# Substitutions in a minibinder against a four-helix bundle copper-binding protein

The binder covered a mostly helical surface on a four-helix bundle copper-binding protein from Bacteroidota. The site spanned two helical stretches and the loop between them, with glutamates, lysines and an arginine lying among alanines and larger nonpolar side chains. The 93-residue minibinder met it with its second and third helices.

Target sequence: MENHEELIKKLLDCALACEHCATMCLQEEDVKMMAGCISLDRDCADICFQATRLLKRDSTLGLQYLLICEEACRLCAEECSKHKHEHCQACAAACIACAEACHLYHKPIRQE

Starting binder sequence: GPEIERLIRLTSETLKRVAEKLKILKKYGNPADYVMLKAKYARIKKHFEDTLKIYKEEGVPNEEMARILIMNLQAVLSRARWVEDLLEAALAQ

A model of the two together, with the target as the first chain:
Amino acid sequence: MENHEELIKKLLDCALACEHCATMCLQEEDVKMMAGCISLDRDCADICFQATRLLKRDSTLGLQYLLICEEACRLCAEECSKHKHEHCQACAAACIACAEACHLYHKPIRQE
Amino acid sequence: GPEIERLIRLTSETLKRVAEKLKILKKYGNPADYVMLKAKYARIKKHFEDTLKIYKEEGVPNEEMARILIMNLQAVLSRARWVEDLLEAALAQ
């Protein structure tokens, strides 16, 4: 069975978790400390949403774009995992899952 | 607990293989690949070392700390495996 729909679900879950996390970070009293998280959250959300559009179009750029998406998710997970706020921890978990889903998608293609 | 120790062992083993493959890439591989992958390795290694420092200094006093440590180790391990795969692809050329 094709993993496209499973990957799209992970991308959307990640995008929404990152958007929520950025919004919640802006409301924290330690917001200046959250700047790195906010920046990566916004990038990751934008990139993950765009990846779903490319996959739905069967874009010839979809494979290359998922490489960028994987890196964005891994950077976001690295930063958010360091912060105790529940929205940061949830975002990190979603980003790890999404990055691993992107990775599995590439693995069979690279071997061909 | 035992999950944290398992993740530390798996991460350490993976980073050891990445370091070994980086030495091979430096000697025989494309220099641009080496520079890029060494930078990724260095970033992962710093995150792992920072996480180990927290674990050593603070331990696991409560469930919140356990979850934070596990999340950091899961992120590091996942990224280390990713870089190992990138290294294997670079070395196959």
């Amino acid at each position: 069975m094709e993993n496209h729909e499973e990957l799209i679900k992970k991308l959307l879950d990640c995008a929404l978790a990152c958007e929520h996390c950025a919004t919640m970070c802006l409301q924290e009293e330690d917001v200046k400390m959250m700047a790195g998280c906010i920046s990566l959250d916004r990038d990751c959300a934008d990139i993950c949403f765009q990846a779903t559009r490319l996959l739905k179009r069967d874009s010839t750029l979809g494979l290359q774009y998922l490489l960028i998406c994987e890196e964005a998710c891994r950077l976001c997970a690295e930063e958010c995992s360091k912060h105790k706020h529940e929205h940061c921890q949830a975002c990190a978990a979603a980003c790890i899952a999404c990055a691993e889903a992107c990775h599995l998608y590439h693995k069979p293609i690279r071997q061909e | 607990g035992p999950e944290i120790e398992r993740l530390i062992r798996l991460t350490s083993e993976t980073l050891k293989r990445v370091a070994e493959k980086l030495k091979i890439l430096k000697k025989y591989g494309n220099p641009a690949d080496y520079v890029m992958l060494k930078a990724k390795y260095a970033r992962i290694k710093k995150h792992f070392e920072d996480t180990l420092k927290i674990y050593k200094e603070e331990g696991v006093p409560n469930e919140e700390m356990a979850r934070i440590l596990i999340m950091n180790l899961q992120a590091v391990l996942s990224r280390a495996r990713w870089v190992e795969d990138l290294l294997e692809a670079a070395l196959a050329q």

All structures and binding effects described here were computed rather than measured, and the predictions may be mistaken. Each round made one substitution in the parent, the best design up to that point.

## Round 1: W82R

W82R, in helix 3, was predicted to be tolerated, with no gain to carry forward. The tryptophan had hydrogen-bonded to target Glu70 and rested against Glu70, Arg74 and His103. In a different pose, arginine still touched His103 and formed a salt bridge with target Glu100, perhaps offset by the like charge of nearby Arg74.

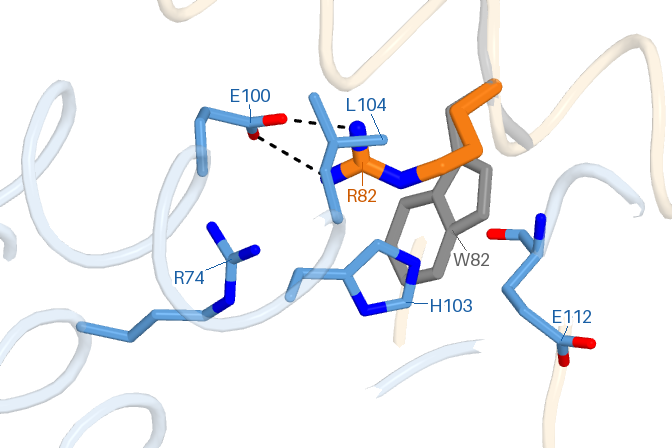
W82R with the old binder laid onto the new pose, showing the old side chain in gray, the new one in orange, and target residues including Arg74, Glu100 and His103 in blue. In every panel, a dashed line is a polar contact in that particular model; a bond that most other predictions lack is treated as absent in the text.

## Round 2: A75M

A75M ranked far worse than the parent. This helix 3 alanine had sat against target Ile96, and with methionine the binder could not be placed reliably. The long side chain probably needed more room than the site offered.

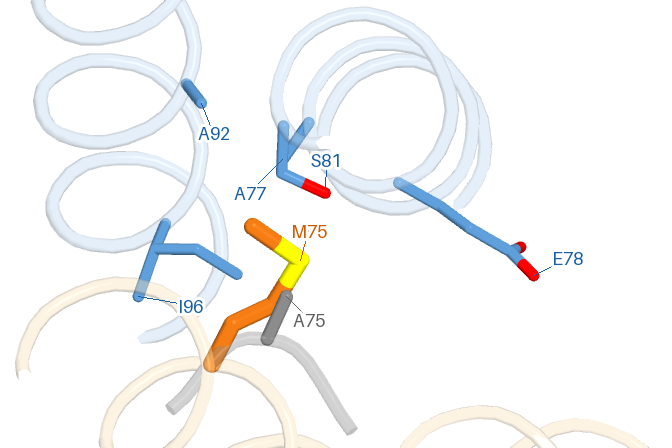
A75M with target Ala77, Glu78, Ser81, Ala92 and Ile96.

## Round 3: R79K

With R79K, predicted affinity decreased sharply. The arginine, on helix 3, had formed a salt bridge with target Glu78, whereas the lysine variant had no dependable binding pose. Positive charge alone apparently could not stand in for arginine.

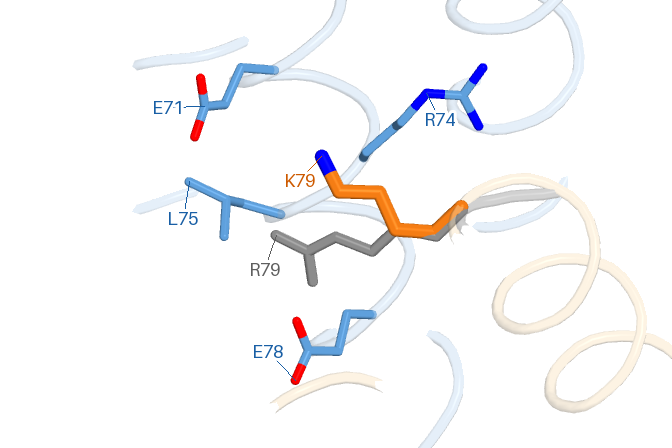
R79K laid onto the parent's pose, with target Glu71, Arg74, Leu75 and Glu78.

## Round 4: Q74E

Q74E was predicted to be severely damaging. The helix 3 glutamine had only grazed target Ile96, yet glutamate left the binder's placement uncertain. So slight a contact does not explain the loss, though the added negative charge may have mattered.

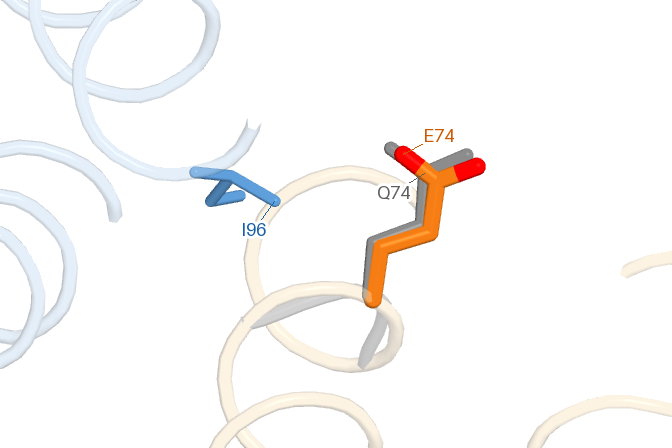
Q74E laid onto the parent's pose, beside target Ile96.

## Round 5: D85N

The D85N variant ranked much worse. From helix 3, the aspartate had touched and hydrogen-bonded to target His103 and formed a salt bridge with Lys107. Asparagine, similar in size but neutral, gave no convincing complex, which suggests that the charge was important.

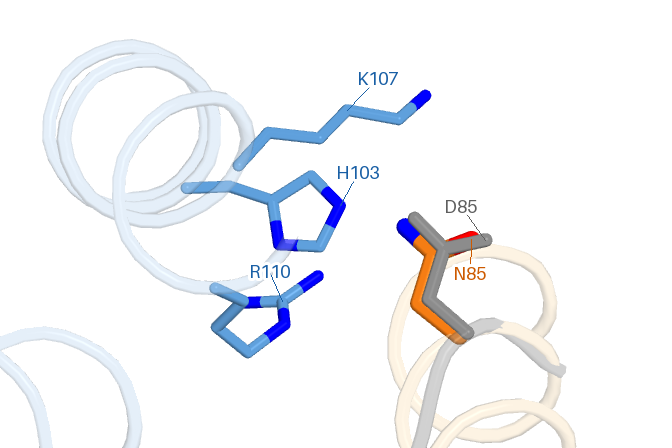
D85N laid onto the parent's pose, with target His103, Lys107 and Arg110.

## Round 6: I68F

I68F increased predicted affinity and was carried forward. The helix 3 isoleucine had lain against Lys84 in the target's loop. Phenylalanine kept that contact and also reached target Lys82, its broad ring plausibly covering more of the lysines' nonpolar stems.

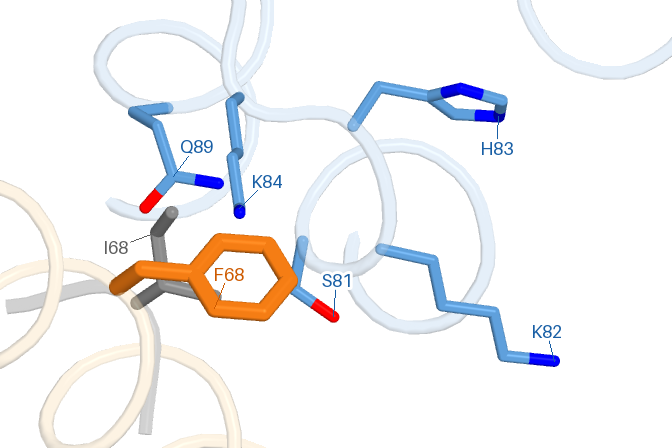
I68F with target Ser81, Lys82, His83, Lys84 and Gln89.

## Round 7: S78W

S78W ranked far worse than the new parent. The helix 3 serine had hydrogen-bonded to target Arg74 and Glu100, and its backbone to Arg74 as well. No reliable pose emerged with tryptophan, which probably crowded this polar spot while removing the hydroxyl.

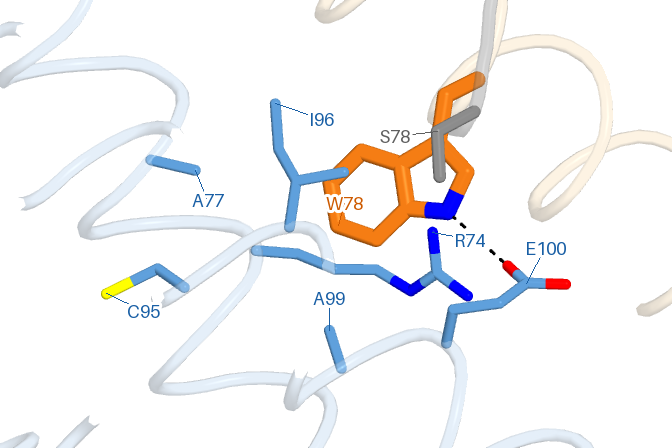
S78W among target residues including Arg74, Ala77, Ile96 and Glu100.

## Round 8: H47Y

A large decrease in predicted affinity followed H47Y. The histidine, on helix 2, had leaned on target Glu78 and Lys82, and tyrosine kept only Glu78. Binder Asn72 also lost a hydrogen bond to target Ser81, so the larger ring may have disturbed its surroundings.

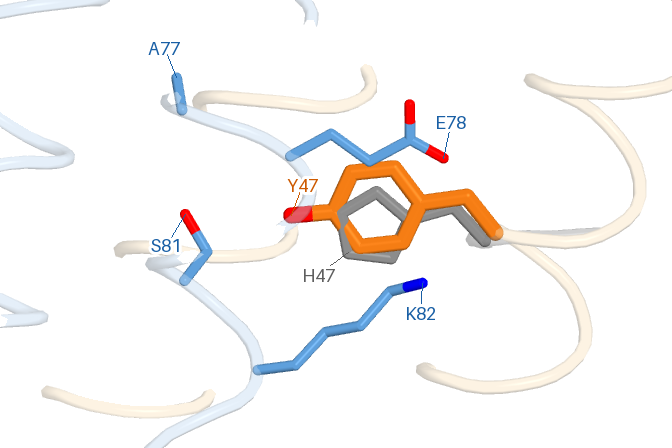
H47Y with target Ala77, Glu78, Ser81 and Lys82.

## Round 9: H47L

H47L was predicted to be highly damaging. Replacing the ring that met target Glu78 and Lys82 with leucine left no trustworthy complex. Together with the tyrosine result, this suggests that these charged neighbours suited a compact, polar ring.

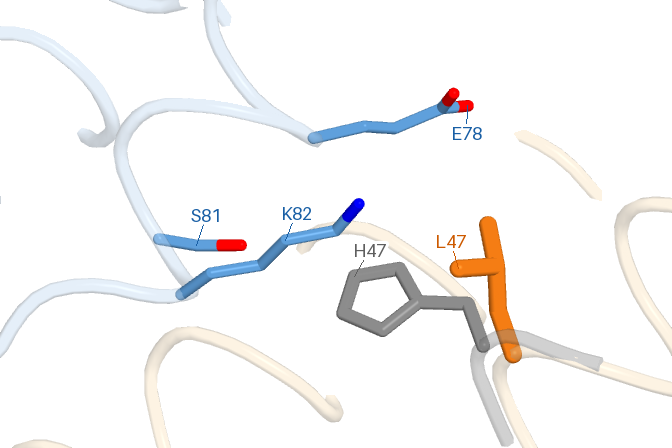
H47L with target Glu78, Ser81 and Lys82.

## Round 10: A75V

A75V was predicted to be advantageous and became part of the parent. Valine retained alanine's contact with target Ile96 and added Ala77 and Glu78, although binder Met71 lost touch with target Ser81. A short branched side chain seemed to fill space that could not hold methionine.

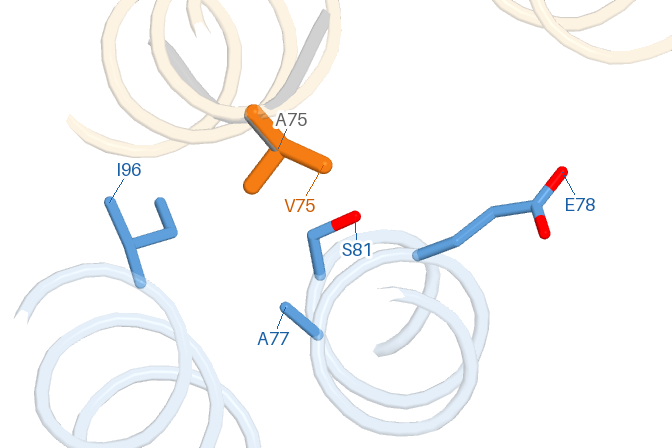
A75V with target Ala77, Glu78, Ser81 and Ile96.

## Round 11: V75Y

V75Y decreased predicted affinity steeply. Valine had fitted against target Ala77, Glu78 and Ile96, but the tyrosine variant could not be positioned with confidence. As with methionine, excess size was the likely cause.

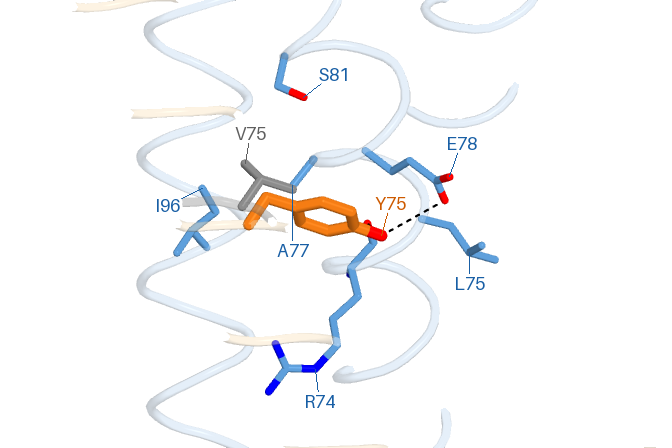
V75Y among target residues including Ala77, Glu78 and Ile96.

## Round 12: R79N

R79N ranked better and was kept. Asparagine exchanged the salt bridge with target Glu78 for packing and a hydrogen bond with target Arg74. Elsewhere, binder Glu58 gained a salt bridge to target Lys84, while binder Val75 and Trp82 lost their packing against target Glu78 and Glu70, respectively. The benefit may have come from the local exchange or from this wider adjustment.

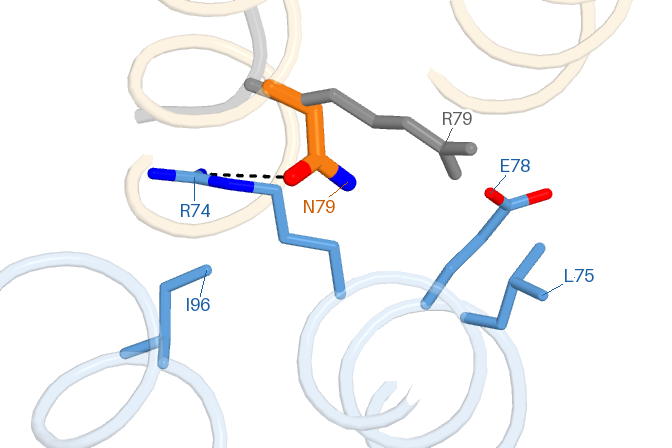
R79N with target Arg74, Leu75, Glu78 and Ile96.

## Round 13: N79D

N79D left predicted affinity about level, so asparagine stayed. Aspartate formed a salt bridge with target Arg74 in place of the hydrogen bond, but also lay against the like-charged target Glu78. Attraction and repulsion may have cancelled. Binder Val75 and Trp82 regained the packing lost in the previous round, while binder Arg43 lost its packing against Glu78.

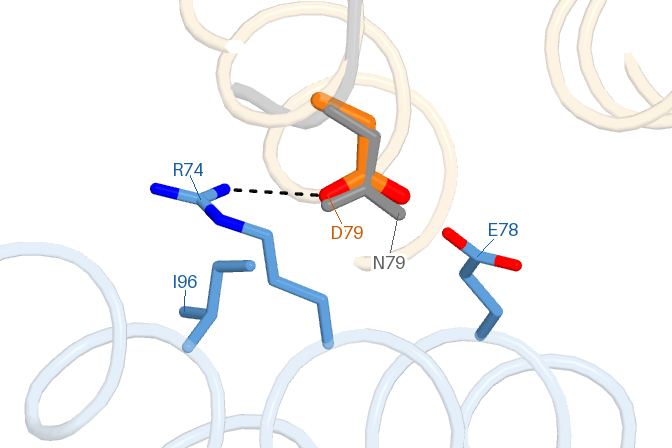
N79D with target Arg74, Glu78 and Ile96.

## Round 14: S78E

S78E was predicted to be damaging. The new glutamate touched target Ile96, as serine did in this parent, but lost the hydrogen bonds to target Arg74 and Glu100 and probably repelled the latter. The salt bridge from binder Glu58 to target Lys84 also disappeared.

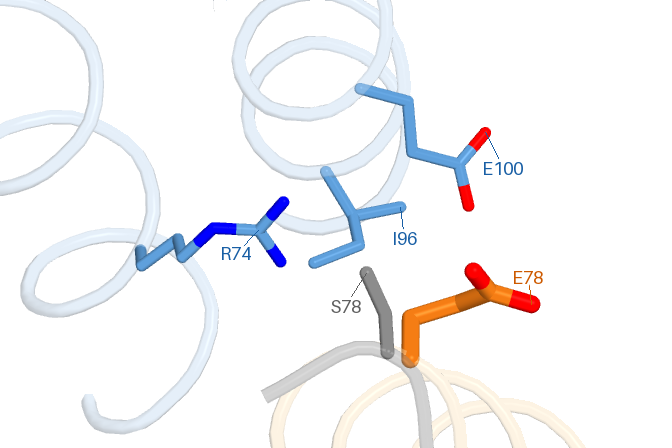
S78E with target Arg74, Ile96 and Glu100.

## Round 15: N72H

N72H, in helix 3, ranked worse. Asparagine had hydrogen-bonded to both the backbone and side chain of target Ser81, and histidine kept only the backbone bond. The ring also reached target Lys82, possibly displacing binder His47, which lost that contact. Binder Glu58 lost its salt bridge too.

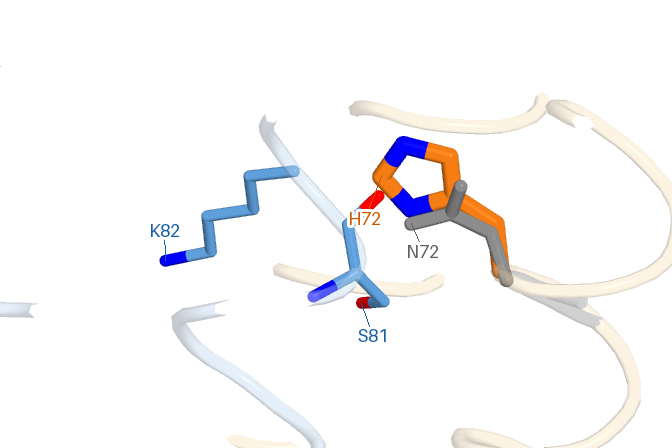
N72H with target Ser81 and Lys82.

## Round 16: K40R

K40R was predicted to be tolerated, and the parent was retained. Both lysine and arginine formed a salt bridge from helix 2 to target Glu71, so either positive side chain appeared to serve.

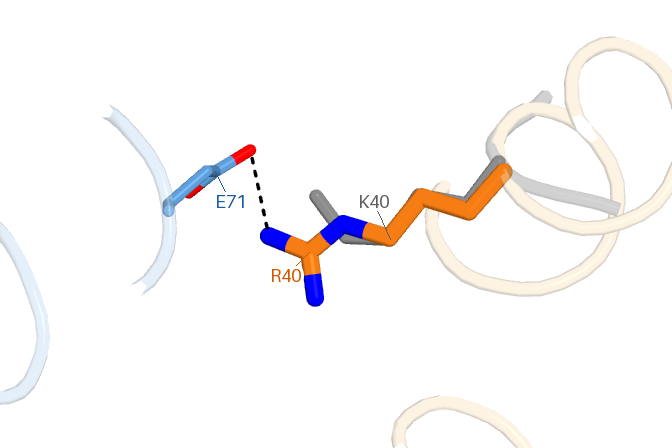
K40R with target Glu71.

## Round 17: R67I

Predicted affinity hardly moved with R67I, which was not adopted. The helix 3 arginine had only brushed target Gln89, and isoleucine made no lasting contact, as might be expected at the edge of the interface.

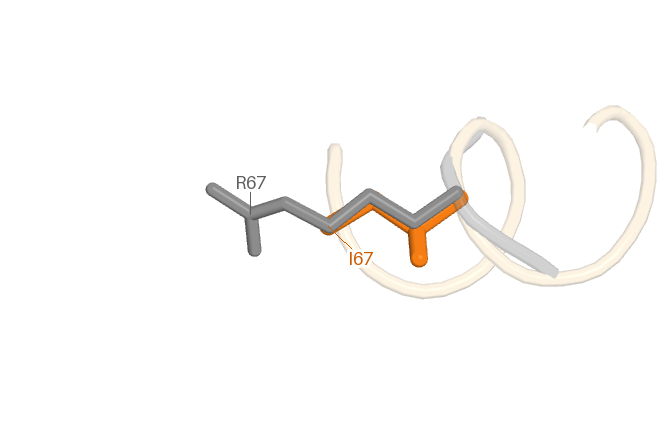
R67I, with no target residue close enough to be drawn.

## Round 18: N79Y

N79Y ranked about level with the parent and did not replace it. Tyrosine gave up the hydrogen bond to target Arg74 but lay against both Arg74 and Glu78. Binder His47 gained a hydrogen bond to Glu78, and binder Val75 reached target Glu78 and Ser81, which may have compensated.

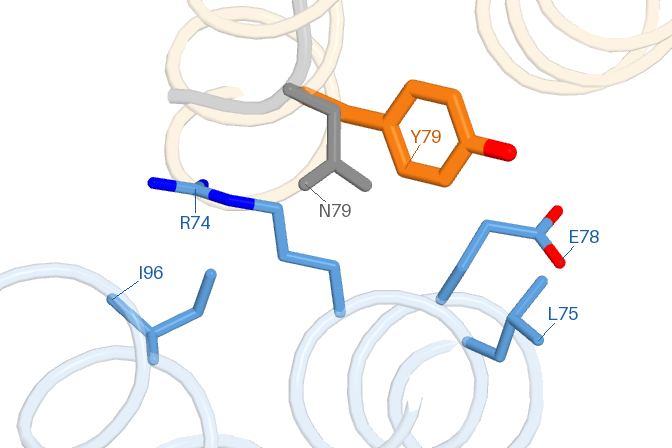
N79Y with target Arg74, Leu75, Glu78 and Ile96.

## The design with I68F, A75V and R79N

The best design carried I68F, A75V and R79N. It ranked far better than the start, and its interface was predicted with confidence.

Final binder sequence: GPEIERLIRLTSETLKRVAEKLKILKKYGNPADYVMLKAKYARIKKHFEDTLKIYKEEGVPNEEMARFLIMNLQVVLSNARWVEDLLEAALAQ

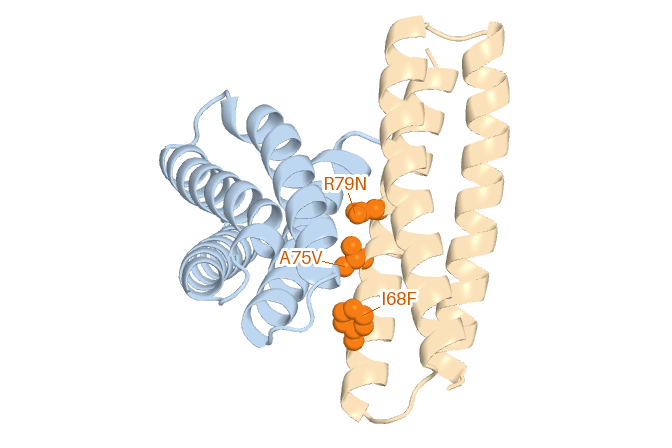
The whole final complex, with the target in pale blue, the binder in pale orange, and the side chains changed by I68F, A75V and R79N as orange spheres.

## What this target wants from a binder

Helix 3 carried most of the modelled interface. The predictions favored an aromatic ring at binder position 68, against target Lys82 and Lys84, and a small branched side chain at 75, against target Ala77 and Ile96. Binder Met71, never varied, covered target Ala92 and Ala93. Among polar residues, they favored binder Asn72 for target Ser81, binder Ser78 for target Arg74 and Glu100, and the charge of binder Asp85 beside target His103 and Lys107.

On helix 2, histidine was preferred at 47, and lysine or arginine served at 40, opposite target Glu71. Binder Arg43 and Glu58, also never varied, formed salt bridges with target Glu78 and Lys84, respectively.

Binder position 79 accepted asparagine, aspartate or tyrosine, all of which contacted target Arg74 without bringing it a like charge. Isoleucine was tolerated at 67, as was arginine at 82, though with a changed pose. The predictions argued against bulky side chains at binder positions 75 and 78, glutamate at 74 or 78, lysine at 79, histidine at 72, tyrosine or leucine at 47, and neutralizing Asp85.